Interviewer: What surface does this minibinder cover on its target, a nuclease from Sphingomonadales?

Designer: Mainly one face of a long, greasy helix, plus a more polar patch nearby. Every structure and outcome here is a model's prediction, with nothing measured.

Interviewer: The target is: MRRRFGSRGRGRRTKSWLVWLATAVMLAATLWLTGRPTARGDAISIEHRWTICGERRSAACVIDGDTVAIGKRRIRLTGYDSPELDGACAEESARARDARALLADWLNRGPVMVDGGNNPPRDRYGRELRAARRITPDGEEWLADWMIERGVAEGDGWIAAHINWCE

The starting binder is: MRLPAFLRRRQRRYAERLRELPLGDREGFLRVYFDFVEDMRRHGQKSPRRRRQYLYVFFVVFHGYFHRVLAQ

Modelled complex:
Amino acid sequence: MRRRFGSRGRGRRTKSWLVWLATAVMLAATLWLTGRPTARGDAISIEHRWTICGERRSAACVIDGDTVAIGKRRIRLTGYDSPELDGACAEESARARDARALLADWLNRGPVMVDGGNNPPRDRYGRELRAARRITPDGEEWLADWMIERGVAEGDGWIAAHINWCE
Amino acid sequence: MRLPAFLRRRQRRYAERLRELPLGDREGFLRVYFDFVEDMRRHGQKSPRRRRQYLYVFFVVFHGYFHRVLAQ
């Protein structure tokens, strides 16, 4: 019994093998280039009663849709960009107020896990750069995903469609 | 896998950039690839779910490209 199917079978396997090899090599390179643990320091739990800054005196308050304050500490919540309170138009400013309120609401639902440990990375303004999540029975709820899904934030990065809040 | 709308747009955009390259344009390919890597580094490390979504985008876009280029 001959199991030769000629060059057709061999040619197909050769082309498929090369495609998968290239994919595997590039996948490995991608995992190496993107797998550095610098985006995740030790997780710290924080819990505060969050207010809107300027409306009520509190140790912890929300400045805008992606920035909060704890006393003099300023924390930029990473993974998304929110519209500006001083936006280019009334629609952007209104959406920015929505984002700020939703951030406060999310933070007030209970303890929040943030990354960066006791010495987080900081931007040029001295704000702590931290990603936030909440542990749920189904796993983890990430703030960035939650804000984007509610239409009050966009993902950061030049390839994401930039939302024109004024259209 | 279900992707959010913005990530579906990113997938489409990366695929378009690759499709527009002349065959054998290695510099153009590397530019697209490293733009994707930087995009994944900035956003994929913020959430394990987002990281998995980016790996899915990598596979659909770049595996398809390799099939087109290496099958010729």

Give me a call on F36E+F58P+F59L: keep, cut, or indifferent? Binder F36 grazes target T30, F58 rests on target M26 and L27, and F59 on target W20 and T23.

Designer: Cut; predicted binding worsens sharply, with no reliable pose. Proline probably disrupts the binder's third helix, though all three substitutions could contribute.

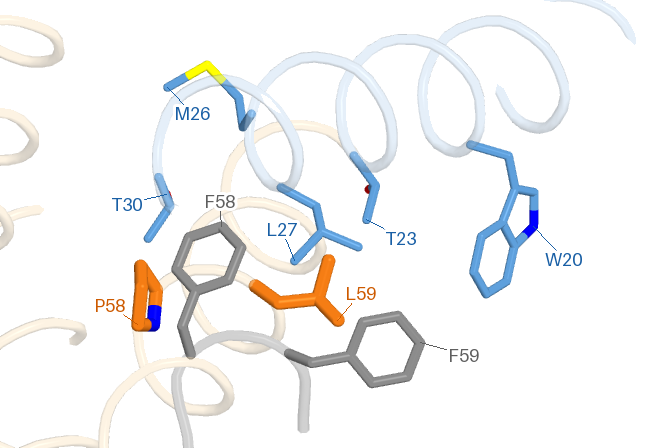
F59L and F58P beside target W20, T23, M26 and L27, with old side chains gray, new ones orange and target residues blue. Dashes in these pictures mark polar contacts in a single prediction; the discussion ignores those that don't recur across predictions.

Interviewer: Should K46D+F58R keep, gain or lose binding? Besides F58, it replaces a loop lysine brushing target G79.

Designer: It likely loses a great deal, and finds no dependable placement. I suspect arginine's charge suits the oily target M26 and L27 poorly.

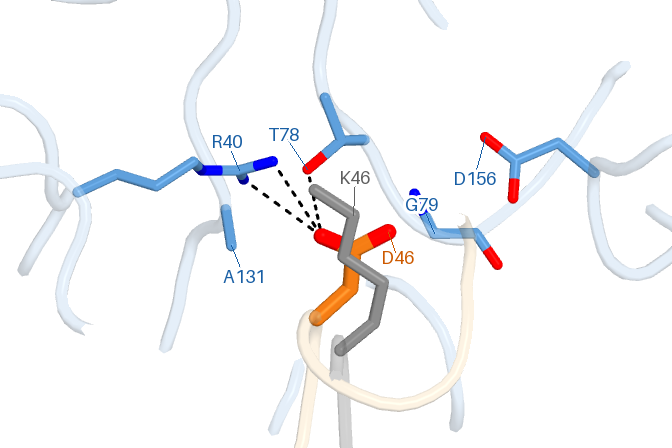
K46D near target R40, T78 and G79.

Interviewer: Does R51T+H63M damage the interface? Binder R51 hydrogen-bonds to target T34; H63 lies against target W20 and bonds to T23.

Designer: Yes, binding likely suffers, and the pose becomes uncertain. Threonine may be too short, and methionine is a poor hydrogen-bond partner.

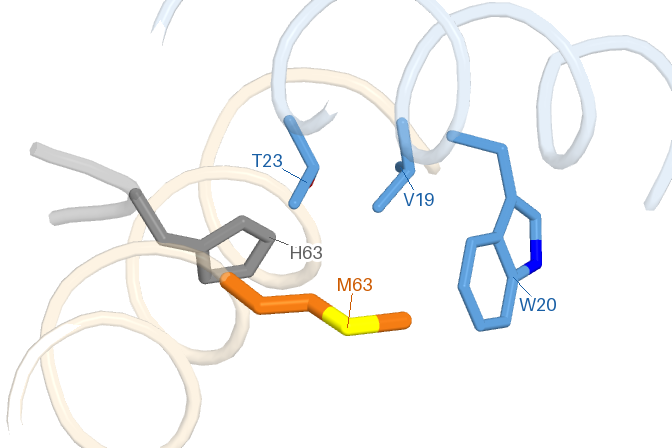
H63M beside target V19, W20 and T23.

Interviewer: Briefly: R17M+F59M and binding? Binder R17, unlike F59, has no steady partner.

Designer: Little predicted effect, so the starting design remains the current lead. The pose shifts, M17 reaches target I159, and M59 still covers target W20 and T23, suggesting a flexible hydrophobe can serve there.

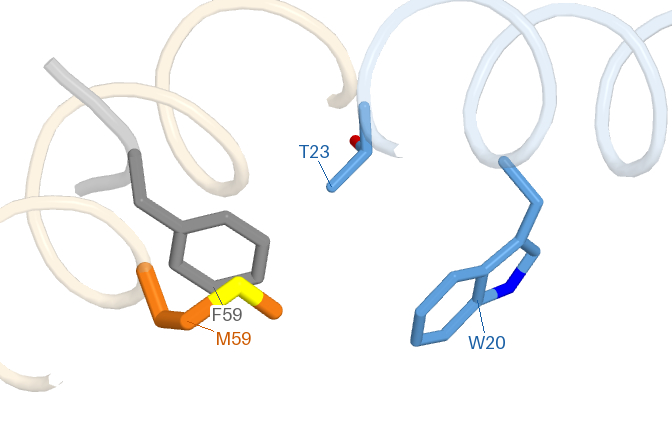
F59M against target W20 and T23.

Interviewer: Your call on P48L+L55K? Binder P48 sits against target W142, and L55 against target L31.

Designer: Cut; modelled binding worsens, without a convincing pose. Lysine puts charge at a hydrophobic contact, and losing proline may disturb the third helix's start.

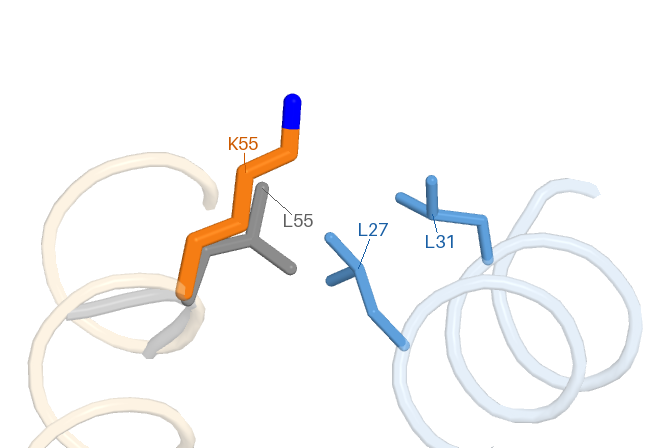
L55K, overlaid on the earlier pose, near target L27 and L31.

Interviewer: What is expected of R9L+R42H? Neither binder arginine touches the target consistently.

Designer: It likely keeps similar binding, and is not adopted. H42 meets target D156 and G157, while binder Q45 loses its bond to target T34, perhaps an even trade.

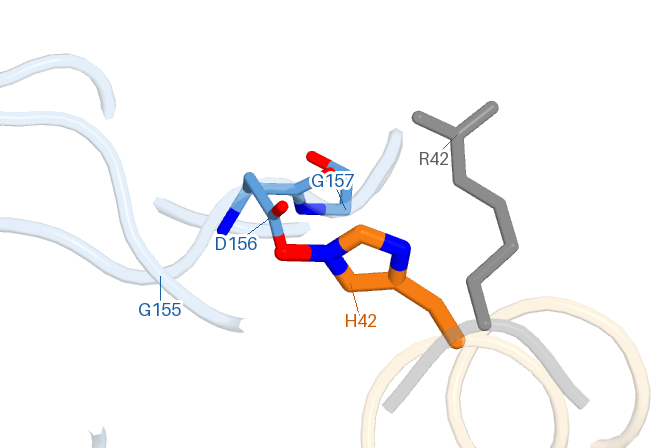
R42H beside target G155, D156 and G157.

Interviewer: Does R10I+F66D+A71E do damage? Binder R10 has no steady partner, F66 covers target A22, T23 and M26, and A71 skims target K15.

Designer: Yes, binding likely suffers, and no clear pose emerges. Aspartate replacing a ring on that greasy surface is the plausible cause.

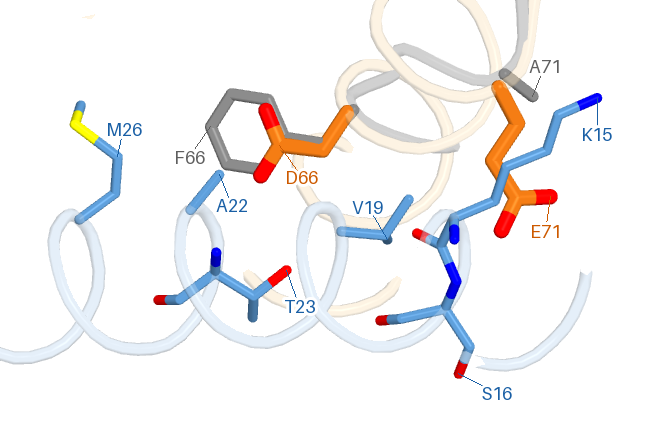
F66D and A71E, overlaid on the earlier pose, near target K15, A22, T23 and M26.

Interviewer: H43D+K46Q and binding? Binder H43 lacks a regular contact, and K46 only brushes target G79.

Designer: The pair improves predicted binding and becomes the current lead. D43 meets target G155 and bonds to the D156 backbone, while Q46 settles against target G79. Binder F6 and R9 also engage target E154, R9 through a salt bridge. Together they seem to add a foothold on the target's loops.

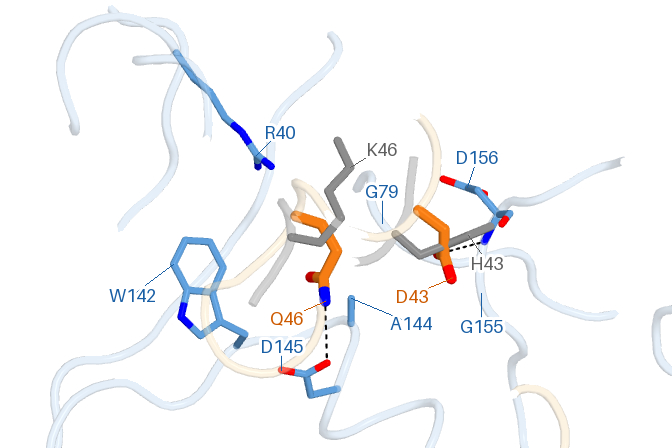
K46Q and H43D near target G79, G155 and D156.

Interviewer: Keep or cut E38D+R41K? Binder E38 has no stable contact; R41 bonds to the backbone of target L33.

Designer: Cut; predicted binding worsens. K41 touches target T34 without that bond, and binder F6 and R9 leave target E154. Even conservative substitutions may alter reach enough to matter.

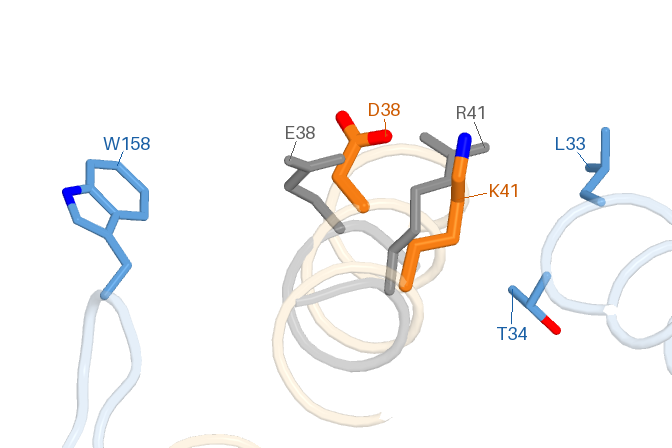
R41K and E38D near target L33, T34 and W158.

Interviewer: Would F36L+E38N+H63L gain or lose? Of these binder residues, only H63 makes firm contact, with target W20 and T23.

Designer: It likely loses heavily, with no trustworthy pose. Both H63 replacements give up its hydrogen bond, but neither comes alone, and F36 may support the binder's fold.

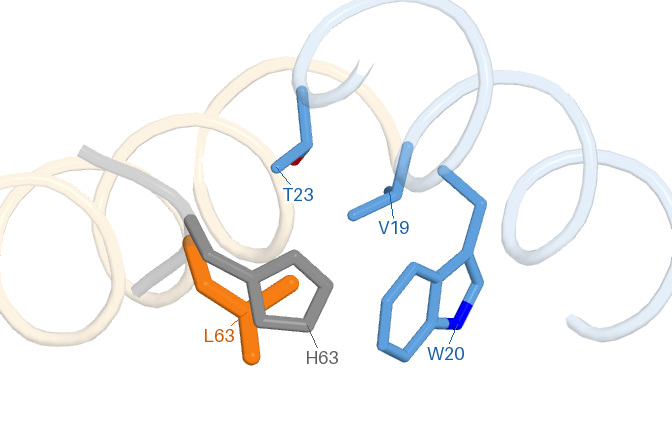
H63L, overlaid on the earlier pose, near target V19, W20 and T23.

Interviewer: Does Y33I+R49Y harm the interface? Binder Y33 touches target M26 and L33 and hydrogen-bonds to T30; R49 pairs with target E149.

Designer: Yes, binding likely suffers badly, and placement is unreliable. Isoleucine lacks the ring and hydroxyl, and tyrosine cannot form the salt bridge; either loss could matter.

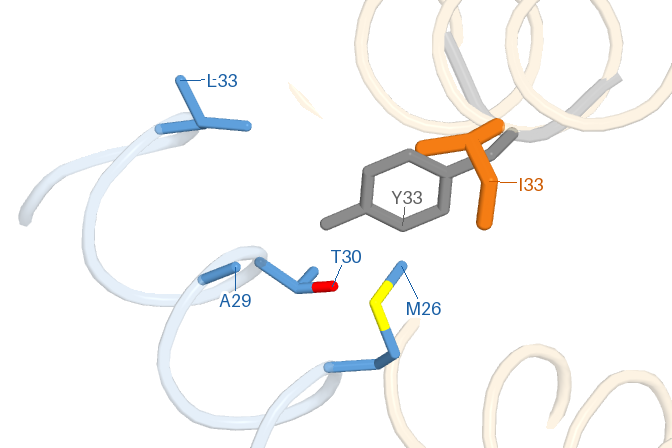
Y33I, overlaid on the earlier pose, near target M26, T30 and L33.

Interviewer: Briefly: Q46E+R50Q? Binder Q46 rests on target G79, and R50 forms a salt bridge with target D145.

Designer: It improves modelled binding and is now the current lead. E46 pairs with target R40, bonds to T78 and G79, and touches A131. Q50 hydrogen-bonds to target D145 and G79, and binder D39 and D43 gain bonds to the target's backbone. The new charge pair probably helps.

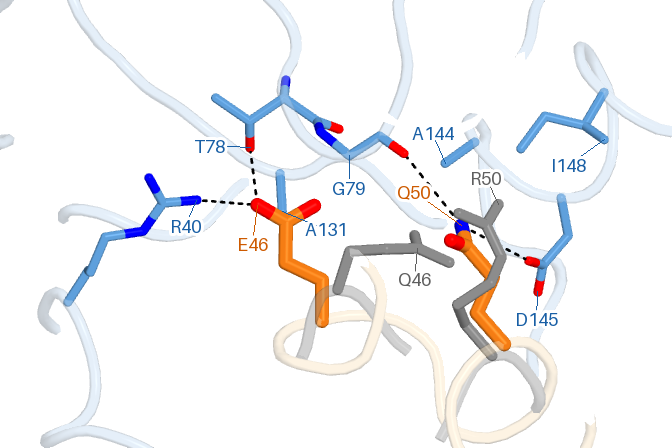
Q46E and R50Q among target R40, T78, G79, A131 and D145.

Interviewer: Your call on Y33R+V37L? Binder Y33 still bonds to target T30, and both residues touch target L33.

Designer: Cut; predicted binding worsens greatly, leaving no credible pose. Arginine probably fits this mostly nonpolar surface badly, and leucine may crowd it.

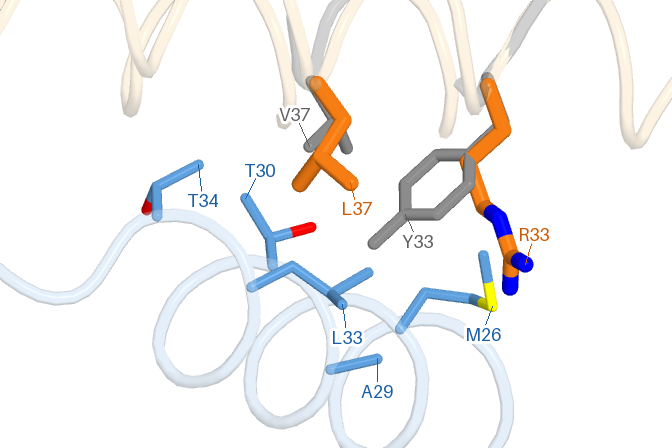
Y33R and V37L, overlaid on the earlier pose, near target M26, T30 and L33.

Interviewer: What is expected of Y33L+E38V+D39W? Alongside that tyrosine, binder E38 touches target I159, and D39 bonds to the backbone of target W158, I159 and A160.

Designer: Likely a large loss. The pose moves, binder L33 hardly reaches target T30, V38 loses contact, and W39 merely skims the loop. Aspartate presumably accepts backbone hydrogen bonds that tryptophan cannot.

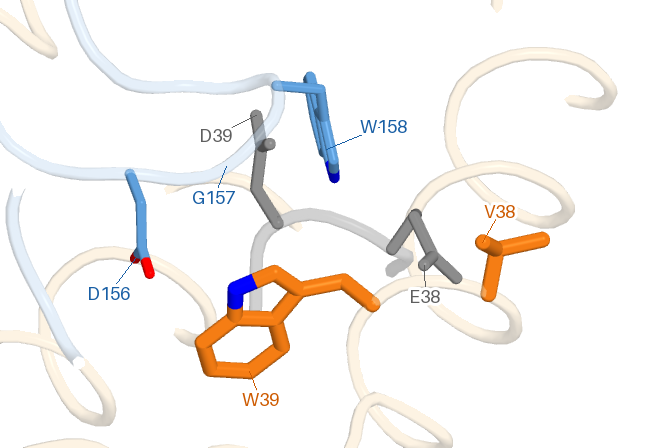
D39W and E38V near target D156, G157 and W158, with the old binder overlaid on the new pose.

Interviewer: Does R10M+Y14L+Q50R do damage? Binder R10 now pairs with target E154 and bonds to the loop's backbone, R10 and Y14 touch target A160, and Q50 bonds to target D145 and G79.

Designer: No, it likely benefits binding greatly, and becomes the current lead. M10 and L14 gather on target I159, with M10 also on A160. R50 restores the salt bridge to target D145 and retains the G79 bond. Hydrophobic packing plus that charge pair may outweigh R10's lost bonds, though their shares are unknown.

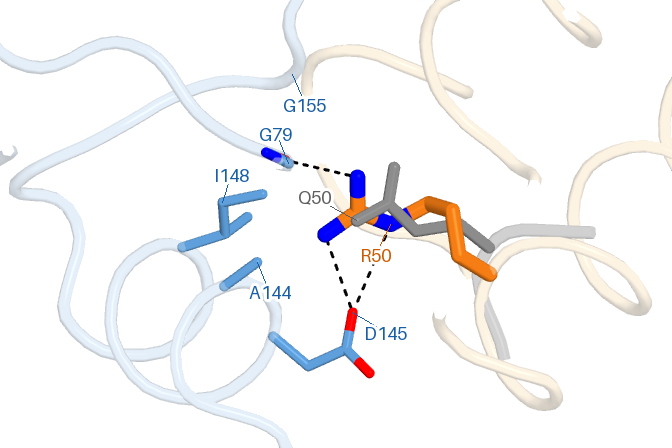
Q50R beside target G79 and D145.

Interviewer: F6L+R42H+A71V and binding? Binder F6 spans target I148, E154, G155 and A160, R42 leans on target W158, and A71 grazes target K15 and V19.

Designer: It impairs predicted binding. V71 meets target K15, but L6 retains only I148 and A160, and H42 loses contact. R42H appeared harmless earlier, when R42 had no partner, so context may matter.

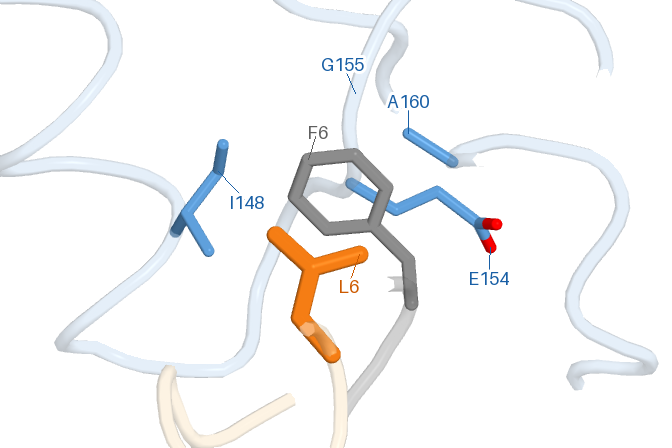
F6L near target I148, E154, G155 and A160.

Interviewer: Which design is best overall?

Designer: The one carrying R10M+Y14L+H43D+K46E, with R50 restored, which is predicted to bind far better than the start: MRLPAFLRRMQRRLAERLRELPLGDREGFLRVYFDFVEDMRRDGQESPRRRRQYLYVFFVVFHGYFHRVLAQ

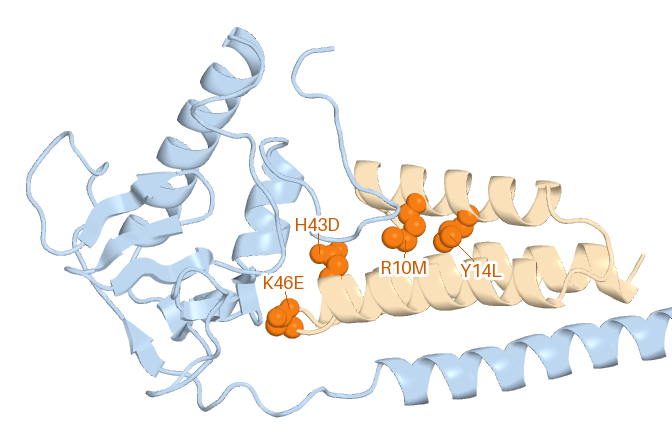
The final complex, target pale blue and binder pale orange, with side chains changed from the start as orange spheres.

Interviewer: What does this target want from a binder?

Designer: Along its greasy helix, the predictions favor hydrophobic binder residues at 55, 58, 59 and 66, with Y33, R41, R51 and H63 supplying hydrogen bonds. At the target's loop around I159, they favor aromatic F6, nonpolar M10 and L14, and aspartates at 39 and 43 to bond with the backbone. Binder R9, E46, R49 and R50 complement target E154, R40, E149 and D145, respectively. These preferences come from combined substitutions, but the predictions argue against putting charge on the hydrophobic contacts, proline within the third helix, or replacing Y33 and H63.